# Designing a nanobody against acetate kinase

The target was acetate kinase from Gammaproteobacteria: MKLTTRQKHEMGVKMISGYLGQREINHTVVDKDPNIDIHLPDHNKSIKVICNHSRSPSVKVGKDFEPLEGVLYLVVAPTDKNNLGFTCRGGERDEIEQSLISFMTPGAPKNIDVKSLPGINIDRHVQNR

The starting nanobody, numbered sequentially rather than by an antibody scheme, was: QVQLVESGGGSVQAGGSLRLSCAASGSISSIRDMGWYRQAPGKQRELVAAIGSGGITYYADFVKGRFTISRDNAKNTVYLQMNSLKPEDTAVYYCKAEARLSGSSRKYDYYWGQGTQVTVSS

This is the structural model for those sequences.
Amino acid sequence: MKLTTRQKHEMGVKMISGYLGQREINHTVVDKDPNIDIHLPDHNKSIKVICNHSRSPSVKVGKDFEPLEGVLYLVVAPTDKNNLGFTCRGGERDEIEQSLISFMTPGAPKNIDVKSLPGINIDRHVQNR
Amino acid sequence: QVQLVESGGGSVQAGGSLRLSCAASGSISSIRDMGWYRQAPGKQRELVAAIGSGGITYYADFVKGRFTISRDNAKNTVYLQMNSLKPEDTAVYYCKAEARLSGSSRKYDYYWGQGTQVTVSS
């Protein structure tokens, strides 16, 4: 069965929400904001999930994409090769800004160069208290 | 200020190879894309190849596997290995980088090198 882009994104958000829930981290899944997917009220932070199920070396984010302060961007792909069930690379505003590539073409949609982002430990960014 | 300094240009016979280098220096906090353009006499400047900070590459169609772009992030240097050179590759080759200066500005701007001549004889 082939998932749509929307279904892949929903799957990614559910994977991250499940991870947060297992760690008893208070969070709200947001469905009315194109810029964030999860809000962390106890940390005054948000998460944007970017799905890379195909594990492409780049992920399109669009020509108007600008990373926001206070948002953790997670590039996720499902896997059966670890206990988490997904791999995760990502960063905050500065890491994402550094990762952007337009292939030197003015007006073209921006992409995230996935290899420029480290593997991410979500715990470091959303620790309780 | 950012300066891009190119090297490695010169003259070769058709079928030969050259390796271009471009080192970025100055008050740089971050570099995104680095890449190479070329401009032959009477023609518009055109993108040859580009490479992102994580190593993702783009090549213009005319490259057809003959050129390889690479970079060394520790040295802020981009390279273009040019093999199987043809007379139509004769051009001035320009380095370009998208960089953010050190300091409070978060803005990325494009910077150009001075160009290095590549001449391929029949």
């Amino acid at each position: 069965m082939k998932l749509t882009t929307r279904q892949k994104h929903e799957m990614g958000v559910k994977m991250i929400s499940g991870y947060l829930g297992q760690r008893e981290i208070n969070h709200t899944v947001v469905d009315k904001d194109p810029n964030i997917d999860i809000h962390l009220p106890d940390h005054n932070k948000s998460i944007k999930v970017i799905c890379n199920h195909s594990r492409s070396p780049s992920v399109k984010v669009g020509k108007d994409f600008e990373p926001l302060e206070g948002v953790l961007y997670l590039v996720v792909a499902p896997t059966d090769k670890n206990n988490l069930g997904f791999t995760c690379r990502g960063g905050e505003r500065d890491e994402i800004e550094q990762s952007l590539i337009s292939f030197m073409t003015p007006g073209a949609p921006k992409n995230i160069d996935v290899k420029s982002l480290p593997g991410i430990n979500i715990d470091r960014h959303v620790q309780n208290r | 200020q950012v300066q891009l300094v190119e090297s490695g240009g010169g003259s070769v016979q058709a079928g030969g190879s050259l390796r271009l280098s471009c080192a970025a220096s100055g008050s740089i906090s971050s570099i995104r894309d680095m890449g190479w353009y070329r401009q032959a006499p009477g023609k518009q400047r055109e993108l040859v190849a580009a490479i992102g900070s994580g190593g993702i590459t783009y090549y213009a169609d005319f490259v057809k596997g003959r050129f390889t772009i690479s970079r060394d992030n520790a040295k802020n240097t981009v390279y273009l290995q040019m093999n199987s050179l043809k007379p139509e590759d004769t051009a001035v080759y320009y380095c370009k980088a998208e960089a953010r200066l050190s300091g409070s500005s978060r803005k990325y701007d494009y910077y150009w090198g001075q160009g290095t001549q590549v001449t391929v004889s029949s």

All structures and outcomes here are computed predictions, untested by experiment.

## Variant 1

D33V+G55P+Y108Q+Y110V appeared to impair predicted binding. Originally, binder D33 had packed against target I101 and M104, and the binder's G55 backbone had hydrogen-bonded to target D113. Binder Y108 and Y110 had rested on target E97 and M104, respectively. The variant could not be placed reliably, leaving the cause unclear, and the starting design was kept.

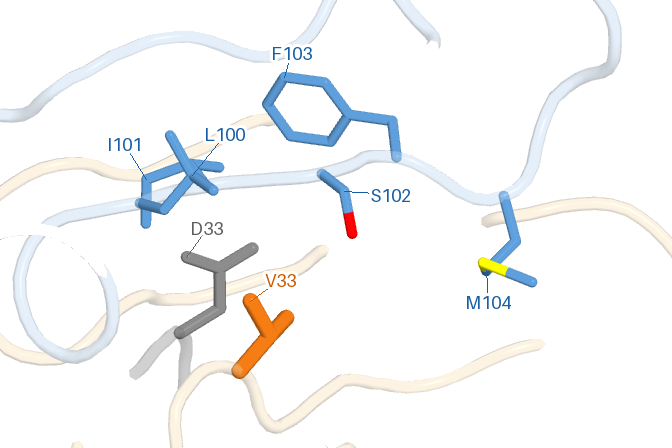
D33V is shown near target I101 and M104, with the old side chain gray, the new one orange and target residues blue. Here and below, any dashes link polar atoms that lie close in one sampled model; the text follows the consensus of the predictions, so the two can differ.

## Variant 2

R32S+K96H probably made a worse binder, according to the prediction. Binder R32 had hydrogen-bonded to the target's E97 backbone and lain against its Q98 and L100, while binder K96 had touched target M104. Serine may have been too short to replace arginine, but no dependable pose emerged to confirm this. Neither substitution was kept.

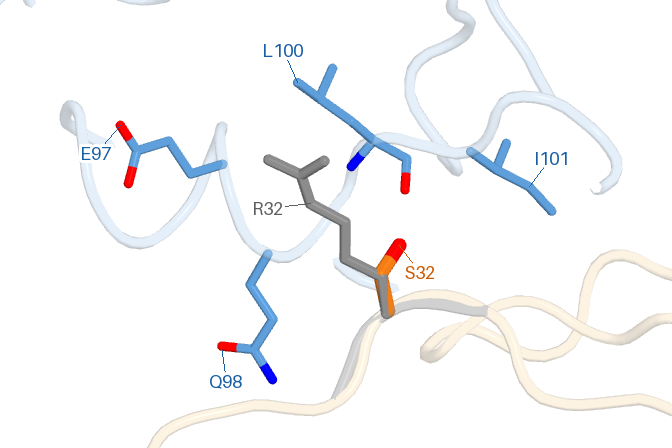
R32S is overlaid on the earlier pose beside target E97, Q98 and L100.

## Variant 3

For R32E+R100N, the predicted binding verdict was unfavorable. Binder R100 had formed salt bridges with target D94 and E97. Removing both arginines and adding a carboxylate plausibly made a poor match for this acidic patch, although the new pose was uncertain. The starting design remained the running best.

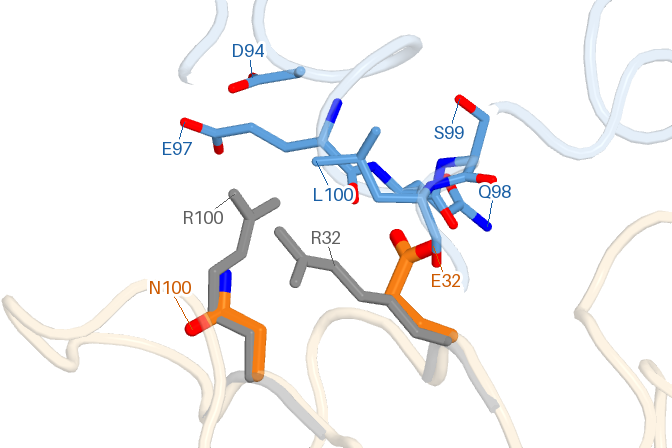
R32E+R100N is overlaid on the earlier pose near target D94, E97 and Q98.

## Variant 4

With S30T+D33E, predicted affinity rose relative to the running best. Binder T30 packed against target Q98, which serine had only grazed. Binder E33 kept the aspartate's contacts with target I101 and M104, added target F103, and hydrogen-bonded to the target backbone at S102, F103 and M104.

Glutamate is one methylene longer than aspartate, which probably helped its carboxylate reach the backbone amides of this loop. Both substitutions were carried forward.

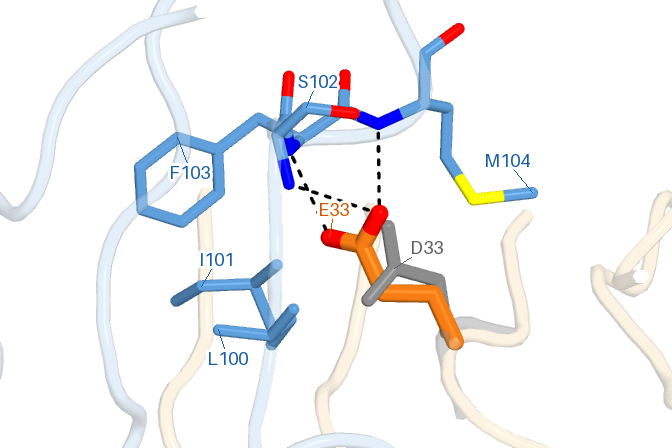
D33E is shown beside target I101, S102, F103 and M104.

## Variant 5

G54F+K96R appeared to weaken modelled binding. Binder F54 packed against target Q98, S99 and S116 but lacked glycine's backbone hydrogen bond to target D113. Binder G55 also lost its bond to that aspartate, and binder I56 lost contact with target P57 and S58.

Binder R96 still touched target M104, and binder E33 and Y110 gained hydrogen bonds to target S102. Disturbing CDR2 seemingly outweighed these gains, and the variant was dropped.

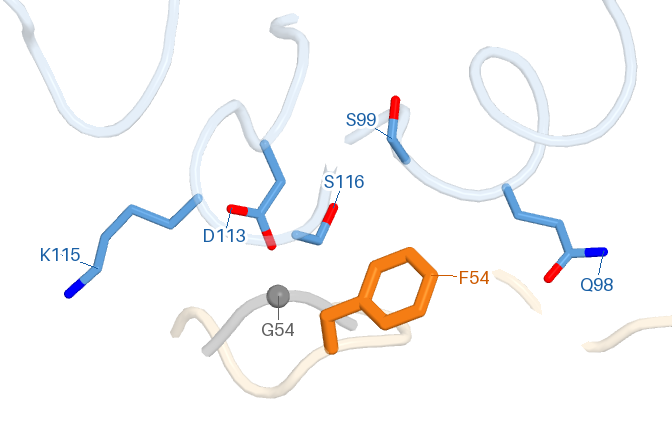
G54F is shown with target Q98, S99, D113 and S116.

## Variant 6

R32L+G35A+S53L+I56Y was predicted to give a much worse binder. Leucine side chains could not reproduce the hydrogen bonds from binder R32 and S53 to the target backbone at E97 and Q98. Binder I56 had nestled among target P57, S58, I101 and D113, where tyrosine may have been too bulky, while binder G35 had only brushed target M104. No reliable pose distinguished these effects, and the running best stood.

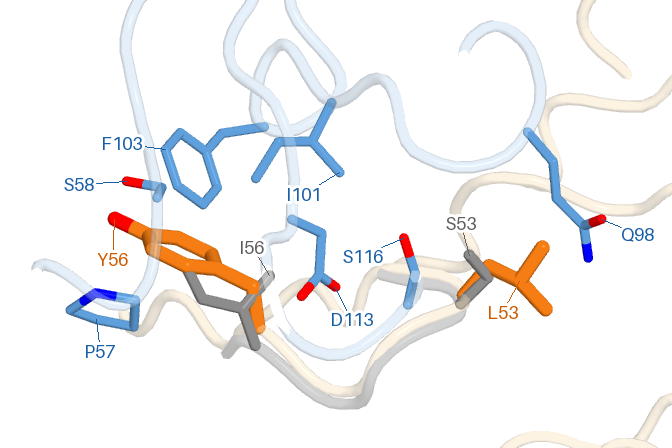
S53L+I56Y is overlaid on the earlier pose near target P57, Q98, I101 and D113.

## Variant 7

For E33R+G35S+G52R+R106S, the computed verdict was strongly unfavorable. The binder gave up the E33 carboxylate that had engaged the target loop, and the R106 side chain that had paired with target D94 and E97. Arginine at binder position 52 may also have crowded target I101 and D113. The pose was unresolved, and nothing was retained.

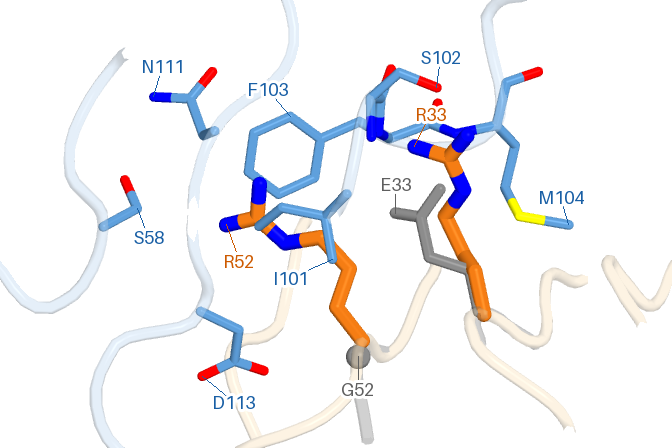
E33R+G52R is overlaid on the earlier pose beside target I101, M104 and D113.

## Variant 8

With Y58W+Y110H, predicted affinity stayed about level. Binder W58 packed against target F103 as tyrosine had. Binder H110 merely grazed target P106, whereas tyrosine had covered both that residue and target M104. Neither tyrosine seemed essential, though opposing effects could have cancelled. The running best was unchanged.

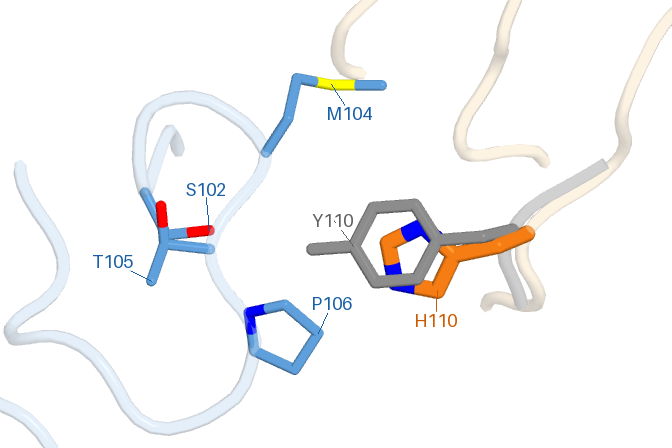
Y110H is shown near target M104 and P106.

## Variant 9

S53R+G54R+R106K appeared to impair predicted binding severely. Binder R53 exchanged a hydrogen bond to the target's Q98 backbone for packing. Binder R54 gained a salt bridge to target E95 and hydrogen bonds to target Q98, S99 and S116, but binder positions 54 and 55 both lost their backbone bonds to target D113.

Binder K106 lost the salt bridges to target D94 and E97 while staying near the like charge of target R93, and binder R32 released the target's E97 backbone. The new polar contacts apparently could not replace the old ones, and the variant was discarded.

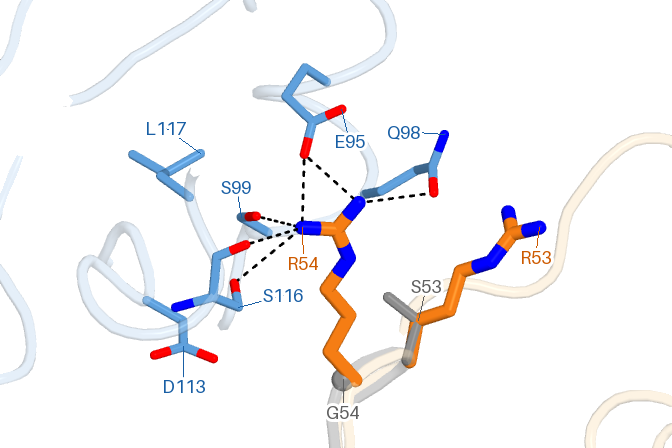
S53R+G54R is shown near target E95, Q98 and D113, with the old binder overlaid on the new pose.

## Variant 10

T30S+E33F+S53N+I56D was expected to bind far less well and yielded no trustworthy pose. Binder positions 30 and 53 had both contacted target Q98. Phenylalanine could not supply the hydrogen bonds of binder E33, and binder D56 would have put a negative charge near target I101 and D113. Either could have contributed, and none of the substitutions was kept.

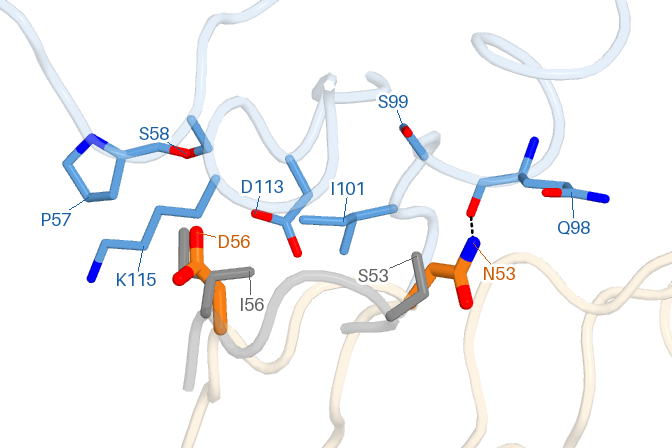
S53N+I56D is shown with target P57, Q98, I101 and D113.

## Variant 11

For I56V+E98L+Y110R, the predicted verdict was again strongly unfavorable. Valine may have underfilled the space beside target P57 and I101, while arginine replaced a ring that had lain against target M104 and P106. Binder E98 had made no consistent target contact, so contacts could not explain its role. The pose was uncertain, and the running best stayed.

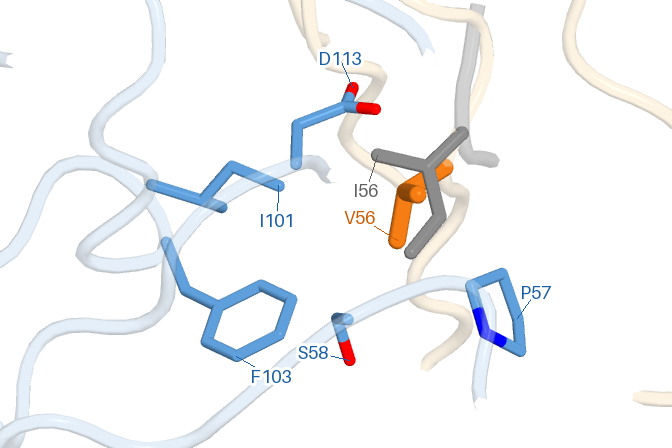
I56V is shown among target P57, S58, I101 and D113.

## Variant 12

With M34V+I56Q+Y108K, predicted affinity fell sharply. Binder M34 had scarcely reached target M104, and binder Y108 had packed against target E97. Polar glutamine perhaps suited the site of binder I56 poorly, but without a reliable pose this remained conjecture. The variant was set aside.

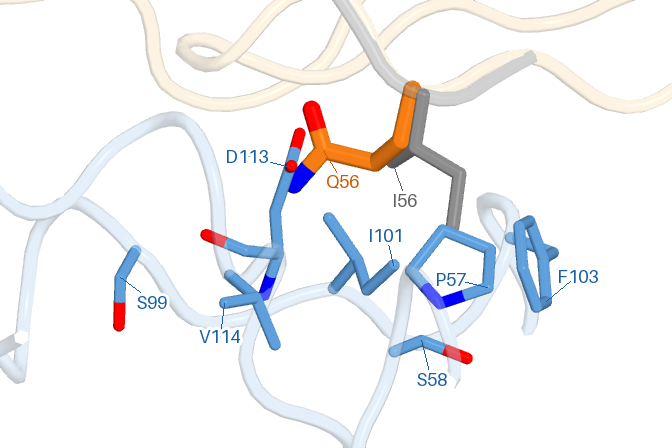
I56Q is overlaid on the earlier pose near target P57, I101 and D113.

## Variant 13

E33D+K107R appeared to weaken modelled binding greatly. Binder D33 still hydrogen-bonded to the target backbone at S102 and F103, but lost the bond to target M104 and the packing against target F103. The backbones of binder G55 and I56 also released target D113.

Binder position 107 had no lasting target contact before or after, so the shorter acid at position 33 was the likelier cause. The running best kept E33 and K107.

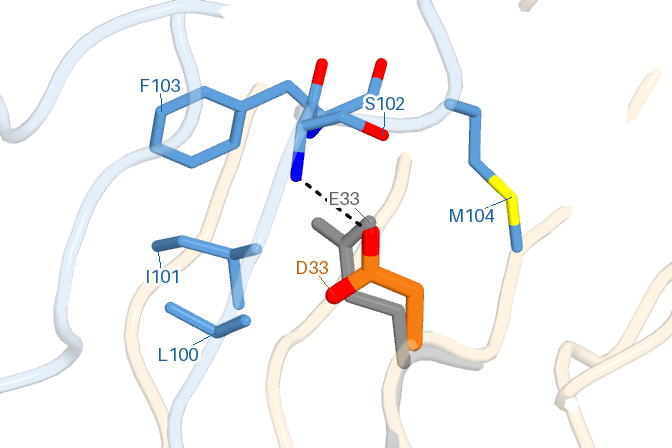
E33D is shown beside target S102, F103 and M104.

## Variant 14

T30S+I56L+K96R probably made a better binder, by prediction. Binder L56 preserved the contacts of isoleucine and also reached target F103, suggesting that leucine's branching fitted this site well. Binder S30 only skimmed target Q98, binder R96 stayed against target M104, and binder E33 gained packing against target S102. No substitution could be credited alone, and all three entered the running best.

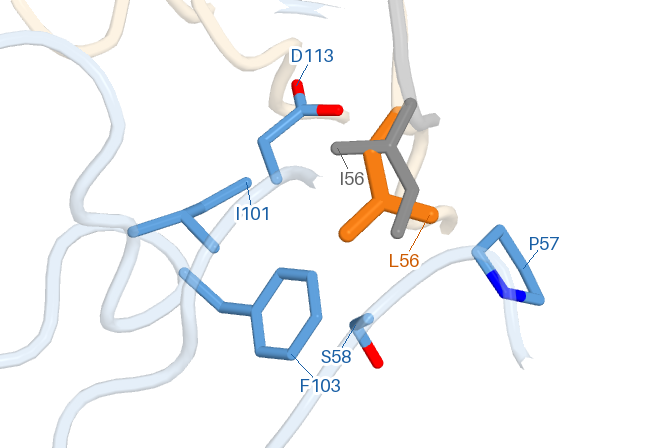
I56L is shown among target P57, I101, F103 and D113.

## Variant 15

For S53R+Y108W, the computed binding verdict was neutral. In place of serine's bond to the target's Q98 backbone, binder R53 packed against and hydrogen-bonded to that glutamine, while its own backbone bonded to target D113. Binder W108 extended tyrosine's packing from target E97 to Q98. Binder G55 and L56, however, lost their backbone bonds to target D113, possibly offsetting the gains. The pair was not adopted.

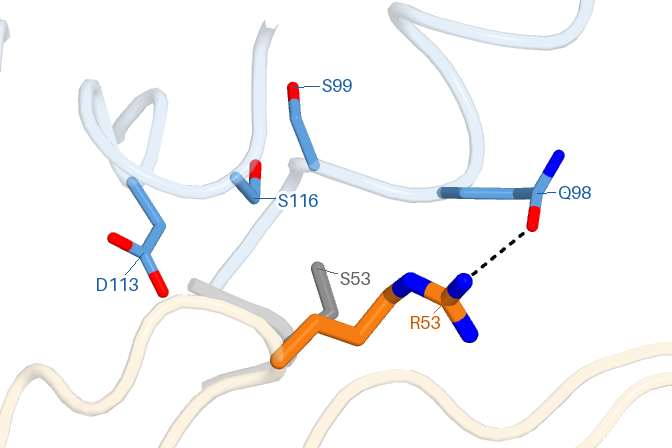
S53R is shown near target Q98 and D113.

## Variant 16

With S29F+S53R+Y58K+Y108W, predicted affinity rose. Binder F29 packed against target D94, where serine had made no stable contact, and binder K58 maintained tyrosine's contact with target F103. Binder R53 again met target Q98 and D113, while binder W108 covered target E97 and Q98 and now hydrogen-bonded to the former.

Because S53R+Y108W alone had been neutral, the gain presumably required S29F, Y58K or both, perhaps in cooperation with that pair. All four were carried forward.

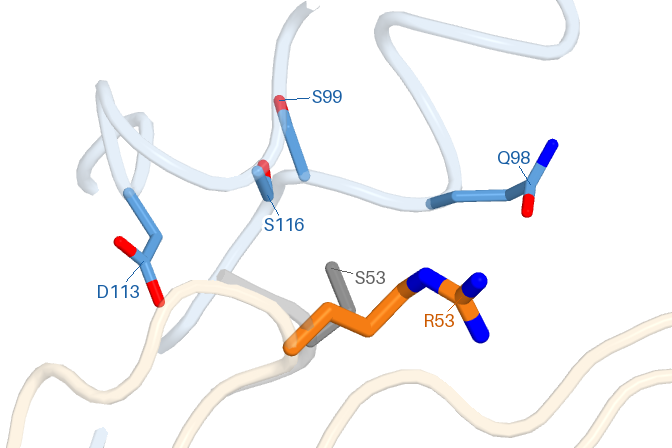
S53R is shown with target Q98, S99, D113 and S116.

## Variant 17

G55A+L56G+R96Y appeared to impair predicted binding severely. Binder A55 and G56 gained backbone hydrogen bonds to target D113, and binder Y96 still touched target M104. However, leucine's packing against target P57, S58, I101, F103 and D113 vanished. Binder E33 also lost packing against target I101 and M104, and binder F29 left target D94. Backbone bonds seemingly could not compensate, and the running best was retained.

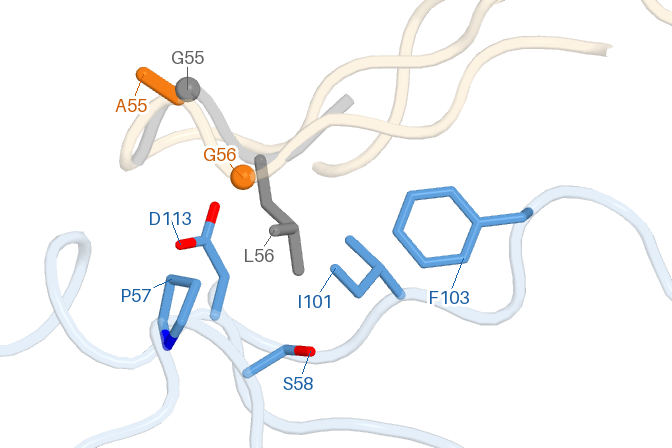
G55A+L56G is shown near target P57, I101, F103 and D113.

## What the target favors

The best design overall was variant 16, which carried S29F+D33E+S53R+I56L+Y58K+K96R+Y108W relative to the start. It was predicted to bind far better than the starting nanobody, with a confidently modelled interface.

Its sequence was: QVQLVESGGGSVQAGGSLRLSCAASGSIFSIREMGWYRQAPGKQRELVAAIGRGGLTKYADFVKGRFTISRDNAKNTVYLQMNSLKPEDTAVYYCRAEARLSGSSRKWDYYWGQGTQVTVSS

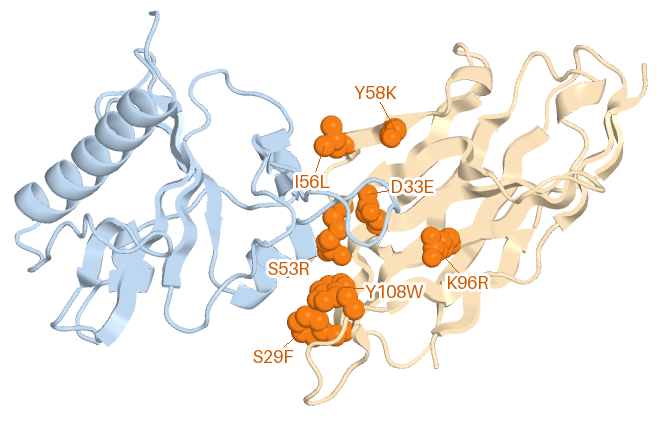
The final complex is shown with the target pale blue, the binder pale orange and side chains that differ from the start as orange spheres.

The predictions favor a binder that grips the target loop from I101 to M104. This calls for glutamate at binder position 33 to reach the loop's backbone, and leucine or isoleucine at 56 to pack beside target P57 and I101. Binder Y37, L47, A50, R96 and Y110 surround target M104, and glycine at binder position 54 preserves a backbone bond to target D113.

Along the target helix bearing D94, E97 and Q98, the predictions favor binder arginines at 32, 100 and 106, and accommodate binder F29, R53 and W108. Binder position 58 tolerates tyrosine, tryptophan or lysine against target F103.

They disfavor shortening or replacing binder E33, putting bulky residues at 54, placing small, polar or aromatic residues at 56, and removing the arginines at 32, 100 or 106. Since the substitutions were made in groups, each of these preferences remains an inference.